# Designing a minibinder for a clostridial HEPN domain-containing protein

The starting design is a 64-residue minibinder with two helices, and modelling finds no reliable placement for it on its target, a HEPN domain-containing protein from Clostridia. All structures and outcomes here are computed rather than measured.

Target sequence: MSLHRYAIKLNETTASAAVLKCLRLCFPNQSLSQLRTIVQTHSYLYCSDQEKDSADGLQILARLLEHLDRAHLEAELWEEWRGTPSAPWQGRPICREALVQAIQRMRDIYREVLYDTEREVEGVISPEAAADIEKEVSECFP

Starting design: KLKKEIRKIAKELVNFIIQFEREIARLIESGDDLEESEEDLEEILKEYYREKPLRYIKFIKKKK

Each design is built on the current lead, initially the starting design, and compared with it. Residues are the binder's unless identified as the target's.

## 1. R26M/K64R

Predicted affinity after R26M/K64R stands about level with that of the current lead. Arg26 in the first helix gives up its charge, while the C-terminal residue stays positive. Neither version docks convincingly, so there are no contacts to compare, and the changes are dropped.

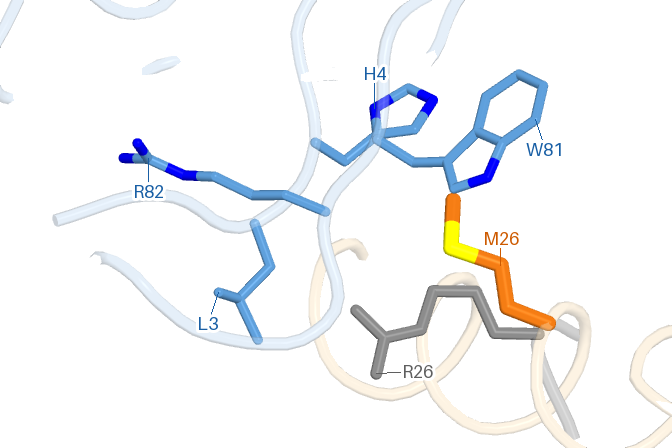
R26M beside target Leu3, His4, Trp81 and Arg82, with the old side chain gray, the new one orange and target residues blue. Only one of the repeated predictions is pictured each time, with dashes for its possible hydrogen bonds; the discussion ignores those that don't recur across predictions.

## 2. I17V/E21R

In silico, I17V/E21R should lower affinity for the target. The changes shorten a hydrophobic side chain and reverse a charge one turn apart on the first helix. Without a dependable pose, contacts cannot explain the decline. The lead is unchanged.

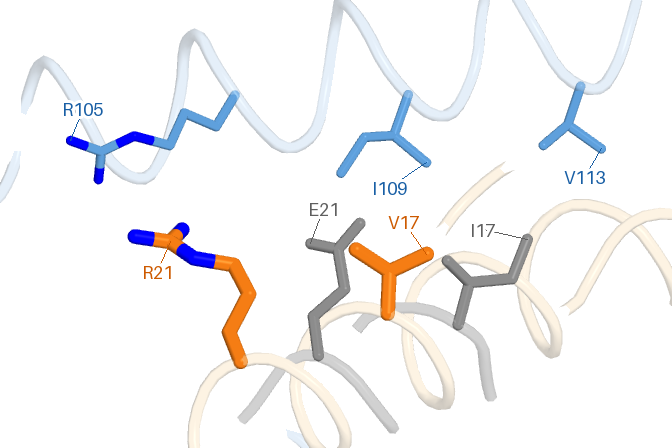
I17V and E21R with target Arg105, Ile109 and Val113.

## 3. L13N/Y56L

With L13N/Y56L in place, the binder is predicted to bind more loosely. The first helix trades a leucine for a polar amide, and the second loses an aromatic ring. Either could weaken hydrophobic packing, but the placement is still too uncertain to tell. Neither change is kept.

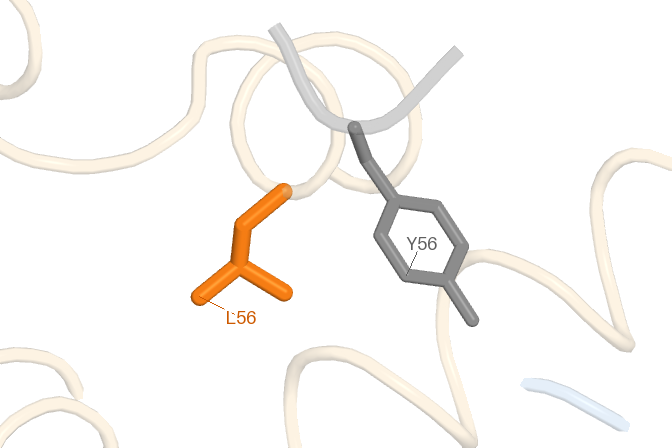
Y56L, with the old binder overlaid on the new pose and no target residue near enough to draw.

## 4. I18T/Q19M

For the I18T/Q19M variant, predicted affinity improves, and a credible pose emerges. In the first helix, Thr18 hydrogen-bonds to target Gln50 and rests against target Met106, while Met19 lies against target Gln50 and Glu51.

Threonine offers both a hydroxyl and a methyl group, which plausibly suits this partly polar patch, and methionine is flexible enough to settle along polar side chains. Their individual contributions are unknown. This design becomes the current lead.

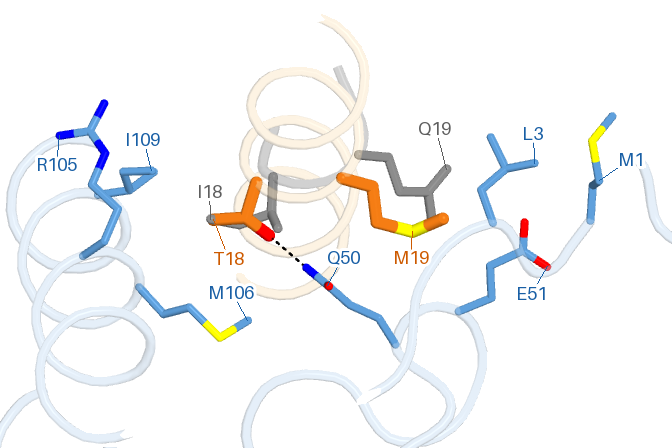
I18T and Q19M with nearby target residues, including Gln50, Glu51 and Met106.

## 5. K3R

The computation predicts that K3R leaves binding essentially unchanged. Near the start of the first helix, Lys3 forms a salt bridge with target Asp132, whereas Arg3 pairs with target Glu118. One ion pair replaces another, and losing the Thr18 hydrogen bond to target Gln50 has no evident cost. The lead keeps Lys3.

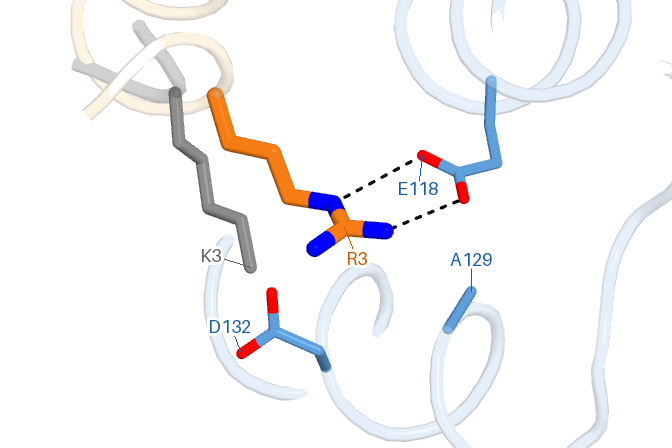
K3R with target Glu118, Ala129 and Asp132.

## 6. R22E/I57L

Predicted affinity after R22E/I57L falls far below that of the current lead, and the pose becomes unreliable. Arg22 in the first helix had formed a salt bridge with target Glu79, despite lying near target Arg92. Ile57 in the second had no persistent contact. Putting an acid opposite target Glu79 is the likelier problem, though the changes are not separated. Both are discarded.

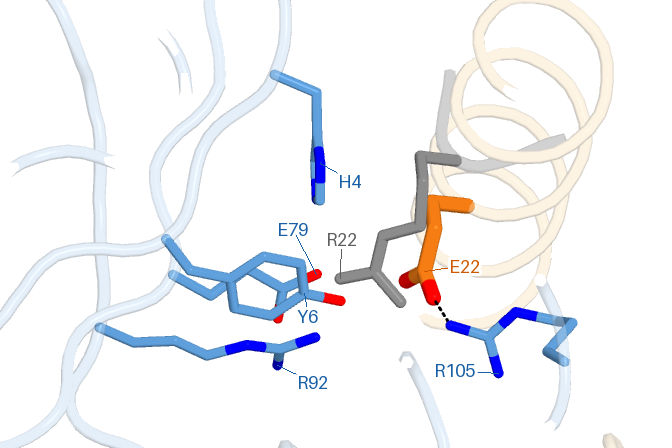
R22E with target His4, Tyr6, Glu79, Arg92 and Arg105.

## 7. E21R/R26S

In silico, E21R/R26S should sharply lower affinity, and the binder no longer has a well-defined placement. In the lead, Glu21 pairs with target Arg105 and Arg26 lies against target Trp81. Arginine at 21 would face a like charge, and serine at 26 is probably too short to reach the ring. Either could contribute, and neither is kept.

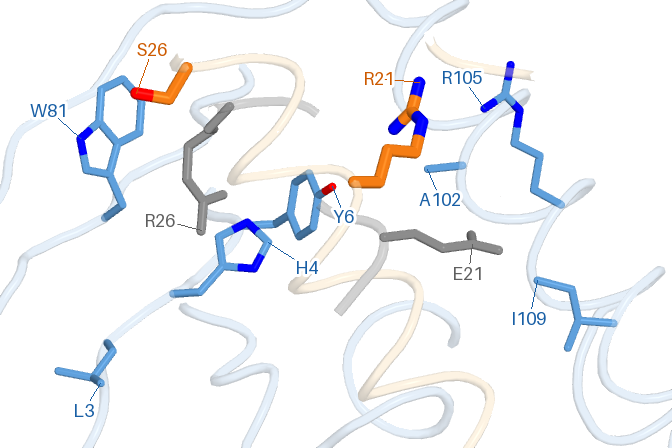
E21R and R26S with surrounding target residues, including Trp81 and Arg105.

## 8. A10G/E23Y

With A10G/E23Y in the first helix, the binder is expected to bind more loosely. Ala10 sits against target Tyr110 and Val113, which Gly10 only grazes. Glu23 had no lasting contact, while Tyr23 meets target Leu3 and Gly83 and hydrogen-bonds to the latter's backbone.

The binder shifts, however, losing the Thr18 hydrogen bond and the Met19 packing around target Gln50. Glycine may cost both packing and helix stability, or the tyrosine may pull the binder out of position. The lead stays as it is.

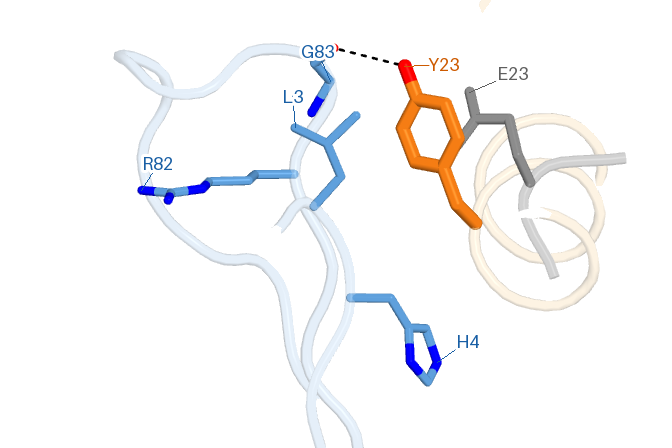
E23Y with target Leu3, His4, Arg82 and Gly83.

## 9. P53K

For the P53K variant, predicted affinity improves. Pro53 in the second helix made no consistent contact, but Lys53 forms salt bridges with target Glu112 and Asp116. Nearby, Tyr49 now rests on target Ile109 and hydrogen-bonds to target Glu112, and Lys11 in the first helix pairs with target Glu136.

A positive charge complements this acidic patch, and removing proline may also let the helix form more regularly. P53K joins I18T/Q19M in the current lead.

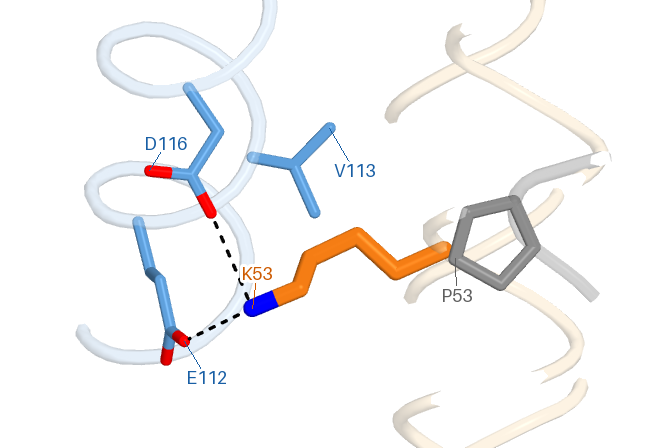
P53K with target Glu112, Val113 and Asp116, the old binder overlaid on the new pose.

## 10. N15Q/E21Q

Modelling predicts that N15Q/E21Q greatly weakens binding, leaving no trustworthy pose. Asn15 in the first helix had hydrogen-bonded to target Ser54 and the backbone of target Gln50, a geometry that a longer amide may not reproduce. Gln21 lacks the charge that paired Glu21 with target Arg105. Both changes look subtle, yet each disturbs a specific polar interaction. They are dropped.

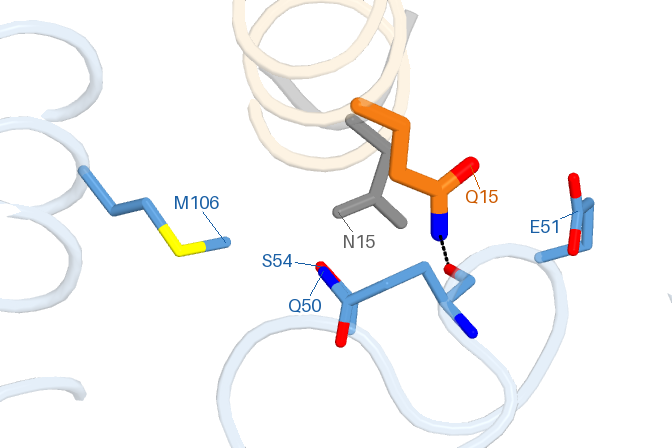
N15Q with target Gln50, Glu51, Ser54 and Met106.

## 11. R7K/E36K

Predicted affinity after R7K/E36K stands far below that of the current lead. Arg7 in the first helix bridges target Asp132 and Glu136, while Lys7 retains only the latter. Loop position 36 has no stable target contact with either residue.

Elsewhere, Arg22 meets target Tyr6, but Lys11 loses its salt bridge and Asn15 and Met19 lose their hold on target Gln50. These contacts do not reveal which change is responsible. Neither is carried forward.

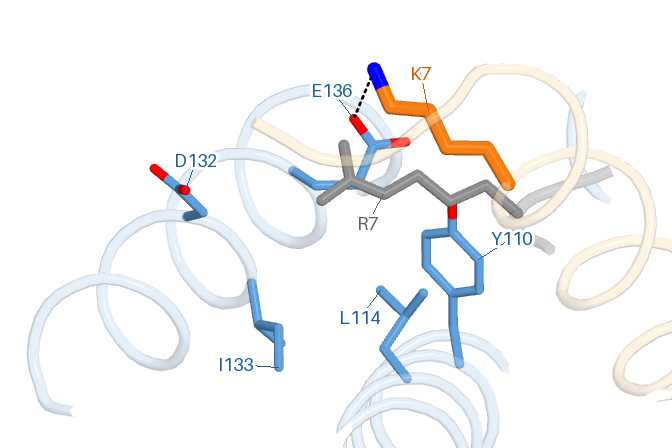
R7K with target Tyr110, Leu114, Asp132, Ile133 and Glu136.

## 12. K53E/K64E

In silico, K53E/K64E should lower affinity. Lys53's salt bridges give way to a glutamate pressed against target Asp116, a like charge. Lys64 had touched target Val121 and paired with target Glu122, whereas Glu64 makes no regular contact.

Tyr49 and Tyr56 also lose packing against target Ile109 and Val113, and new contacts at the target's N-terminus do not compensate. Repulsion from this acidic stretch is a reasonable explanation. The lead keeps both lysines.

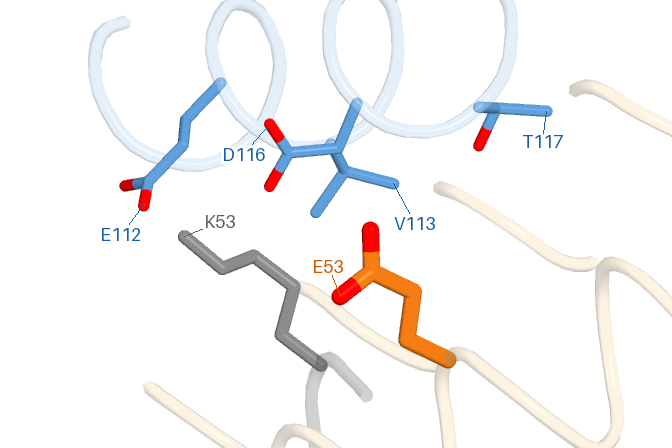
K53E with target Glu112, Val113, Asp116 and Thr117.

## 13. I6F/R55G

With I6F/R55G in place, the binder is predicted to bind much more tightly. Ile6 in the first helix only brushed target Thr117, and Phe6 has no persistent target contact. Neither does arginine or glycine at 55 in the second helix. Ile57 gains packing against target Thr117, while Lys11 loses its bridge to target Glu136.

The contacts do not account for so large a gain. The changes may alter how the binder's helices sit together, but that is conjecture. This design becomes the current lead.

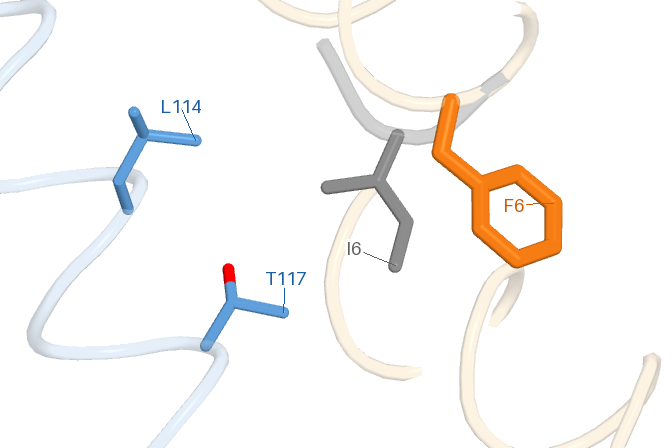
I6F with target Leu114 and Thr117.

## 14. V14A

For the V14A variant, predicted affinity declines steeply. Val14, midway along the first helix, fits against target Met106, Ile109 and Tyr110, and alanine no longer reaches the methionine. Asn15, Thr18 and Met19 lose contacts with target Gln50 and Glu51, as new polar ones form with target Ser54 and Asp56. Valine's two methyl groups appear to fill a hydrophobic hollow and hold the helix in register. Val14 stays.

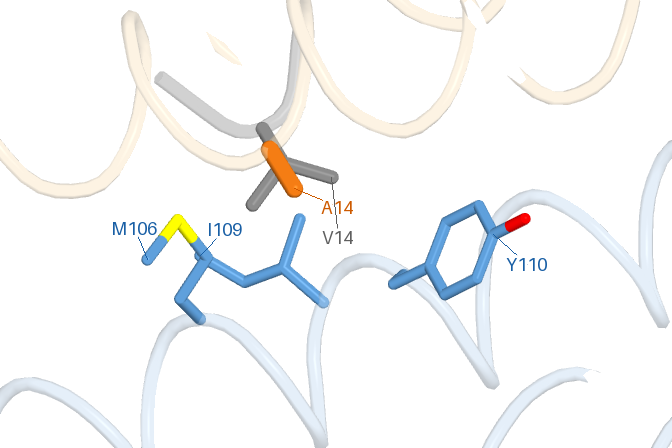
V14A with target Met106, Ile109 and Tyr110.

## 15. K3R/V14A

The computation predicts that K3R/V14A greatly weakens binding. Arg3 finds no steady partner in place of Lys3's bridge to target Asp132, Ala14 again misses target Met106, and Thr18 loses its hydrogen bond. V14A alone gives a large drop and K3R was neutral in an earlier lead, so the alanine is the probable cause. The lead is unchanged.

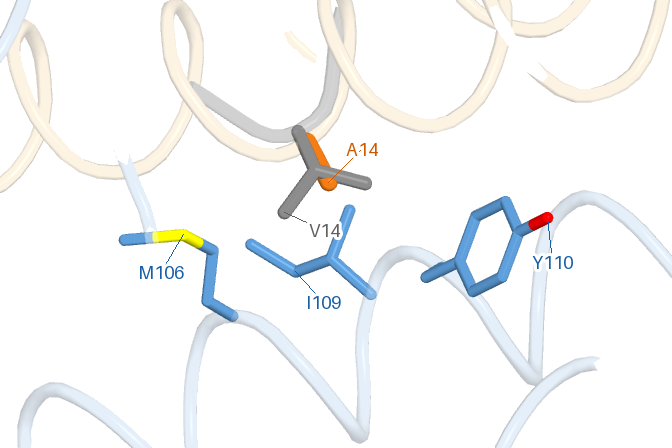
V14A, from the K3R/V14A design, with target Met106, Ile109 and Tyr110.

## 16. K3Y

Predicted affinity after K3Y lies far below that of the current lead. Tyrosine cannot reproduce Lys3's salt bridge to target Asp132 and finds no lasting contact. Arg7 also lets go of that aspartate, and Asn15 and Thr18 lose their hydrogen bonds to target Gln50. New contacts from Leu2 to target Leu114 and Lys11 to target Asp53 do not compensate. A positive side chain seems to suit this acidic neighbourhood better than an aromatic one, and Lys3 stays.

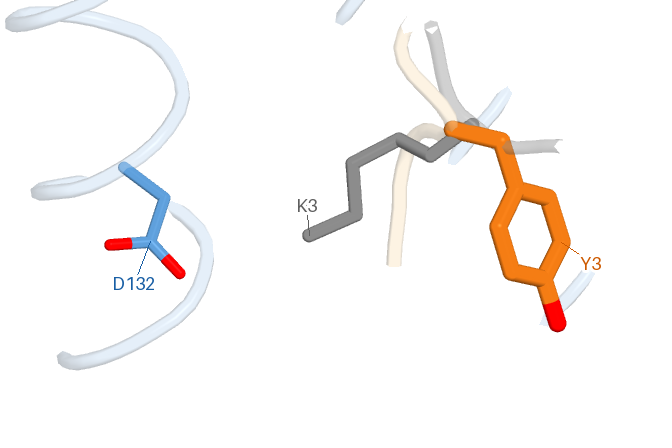
K3Y with target Asp132.

## 17. R7K

In silico, R7K should not appreciably alter affinity. Lys7 keeps Arg7's packing and salt bridge with target Glu136. Both positions 3 and 7 lose their bridges to target Asp132, and Thr18 loses its hydrogen bond, so these losses alone probably do not explain the K3Y result.

The drop in design 11 may therefore reflect E36K or the combination, although the lead was different then. With no gain, Arg7 is retained.

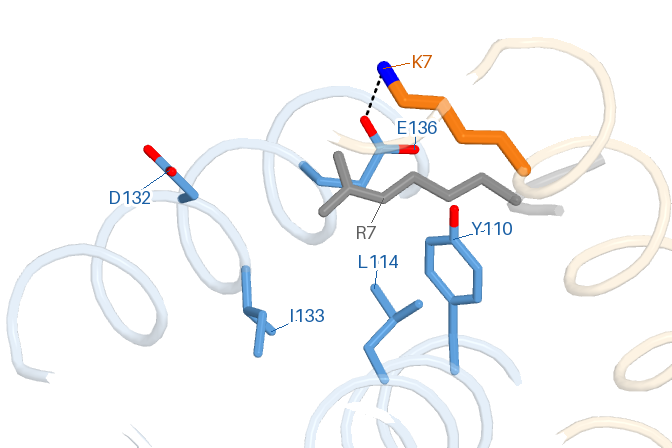
R7K on its own, with target Tyr110, Leu114, Asp132, Ile133 and Glu136.

## 18. N15L

With N15L in place, the binder is expected to bind far more loosely. Leucine rests against target Ser54 and Met106 but cannot make Asn15's hydrogen bond to the backbone of target Gln50. Thr18 and Met19 also lose their contacts with target Gln50 and Glu51, while Lys11 and Arg22 gain contacts elsewhere. As design 10 also suggests, this site seems to need asparagine's short polar reach. The change is dropped.

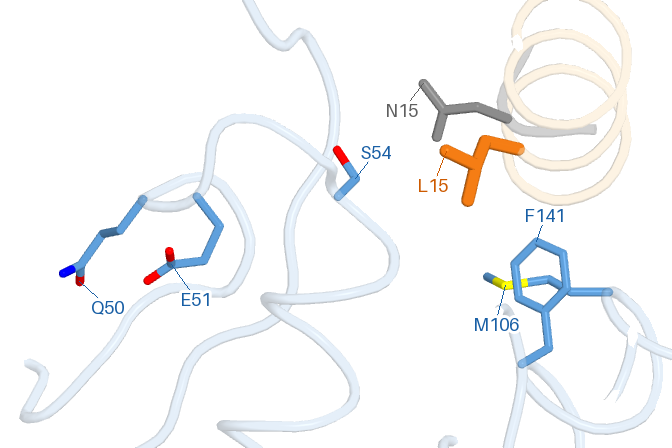
N15L with target Gln50, Glu51, Ser54, Met106 and Phe141.

## The resulting binder

Design 13 is the best overall. It carries I6F/I18T/Q19M/P53K/R55G, has a confidently modelled interface and is predicted to bind far better than the starting design.

Final sequence: KLKKEFRKIAKELVNFITMFEREIARLIESGDDLEESEEDLEEILKEYYREKKLGYIKFIKKKK

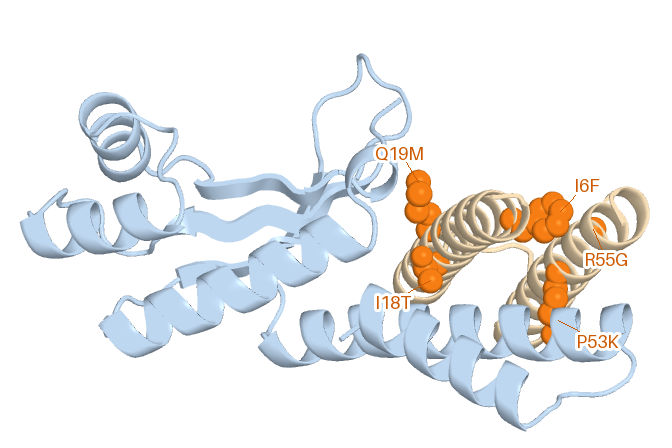
The final complex, with the target pale blue, the binder pale orange and side chains that differ from the start shown as orange spheres.

## What this target wants from a binder

The predictions favor a hydrophobic centre over target Met106, Ile109, Tyr110 and Val113, supplied by Ala10, Leu13, Val14 and Ile17. Val14 has the clearest support. Beside it, Asn15 and Thr18 offer short hydrogen-bonding side chains to target Gln50, with Met19 packed alongside. On the second helix, Tyr49, Tyr56, Ile57 and Ile60 extend the packing from target Ile109 to Val121.

Around this centre, the models favor complementary charges. Positive residues at 3 and 7 face target Asp132 and Glu136, and lysine serves about as well as arginine at 7. Lys53 meets target Glu112 and Asp116, while Lys61 and Lys64 meet target Glu120 and Glu122. Arg22 and Arg26 pair with target Glu79, and Glu21 and Glu29 with target Arg105 and Arg92. Of these charges, only Lys53 is shown to give a predicted gain by itself. Phe6 and Gly55 are favored as a pair, for reasons that remain unclear.

The predictions argue against shrinking Val14, replacing Asn15 with leucine, or putting tyrosine at 3 or proline at 53. On the weaker evidence of paired changes, they also disfavor removing the negative charge at 21 and placing acids at 22, 53 or 64.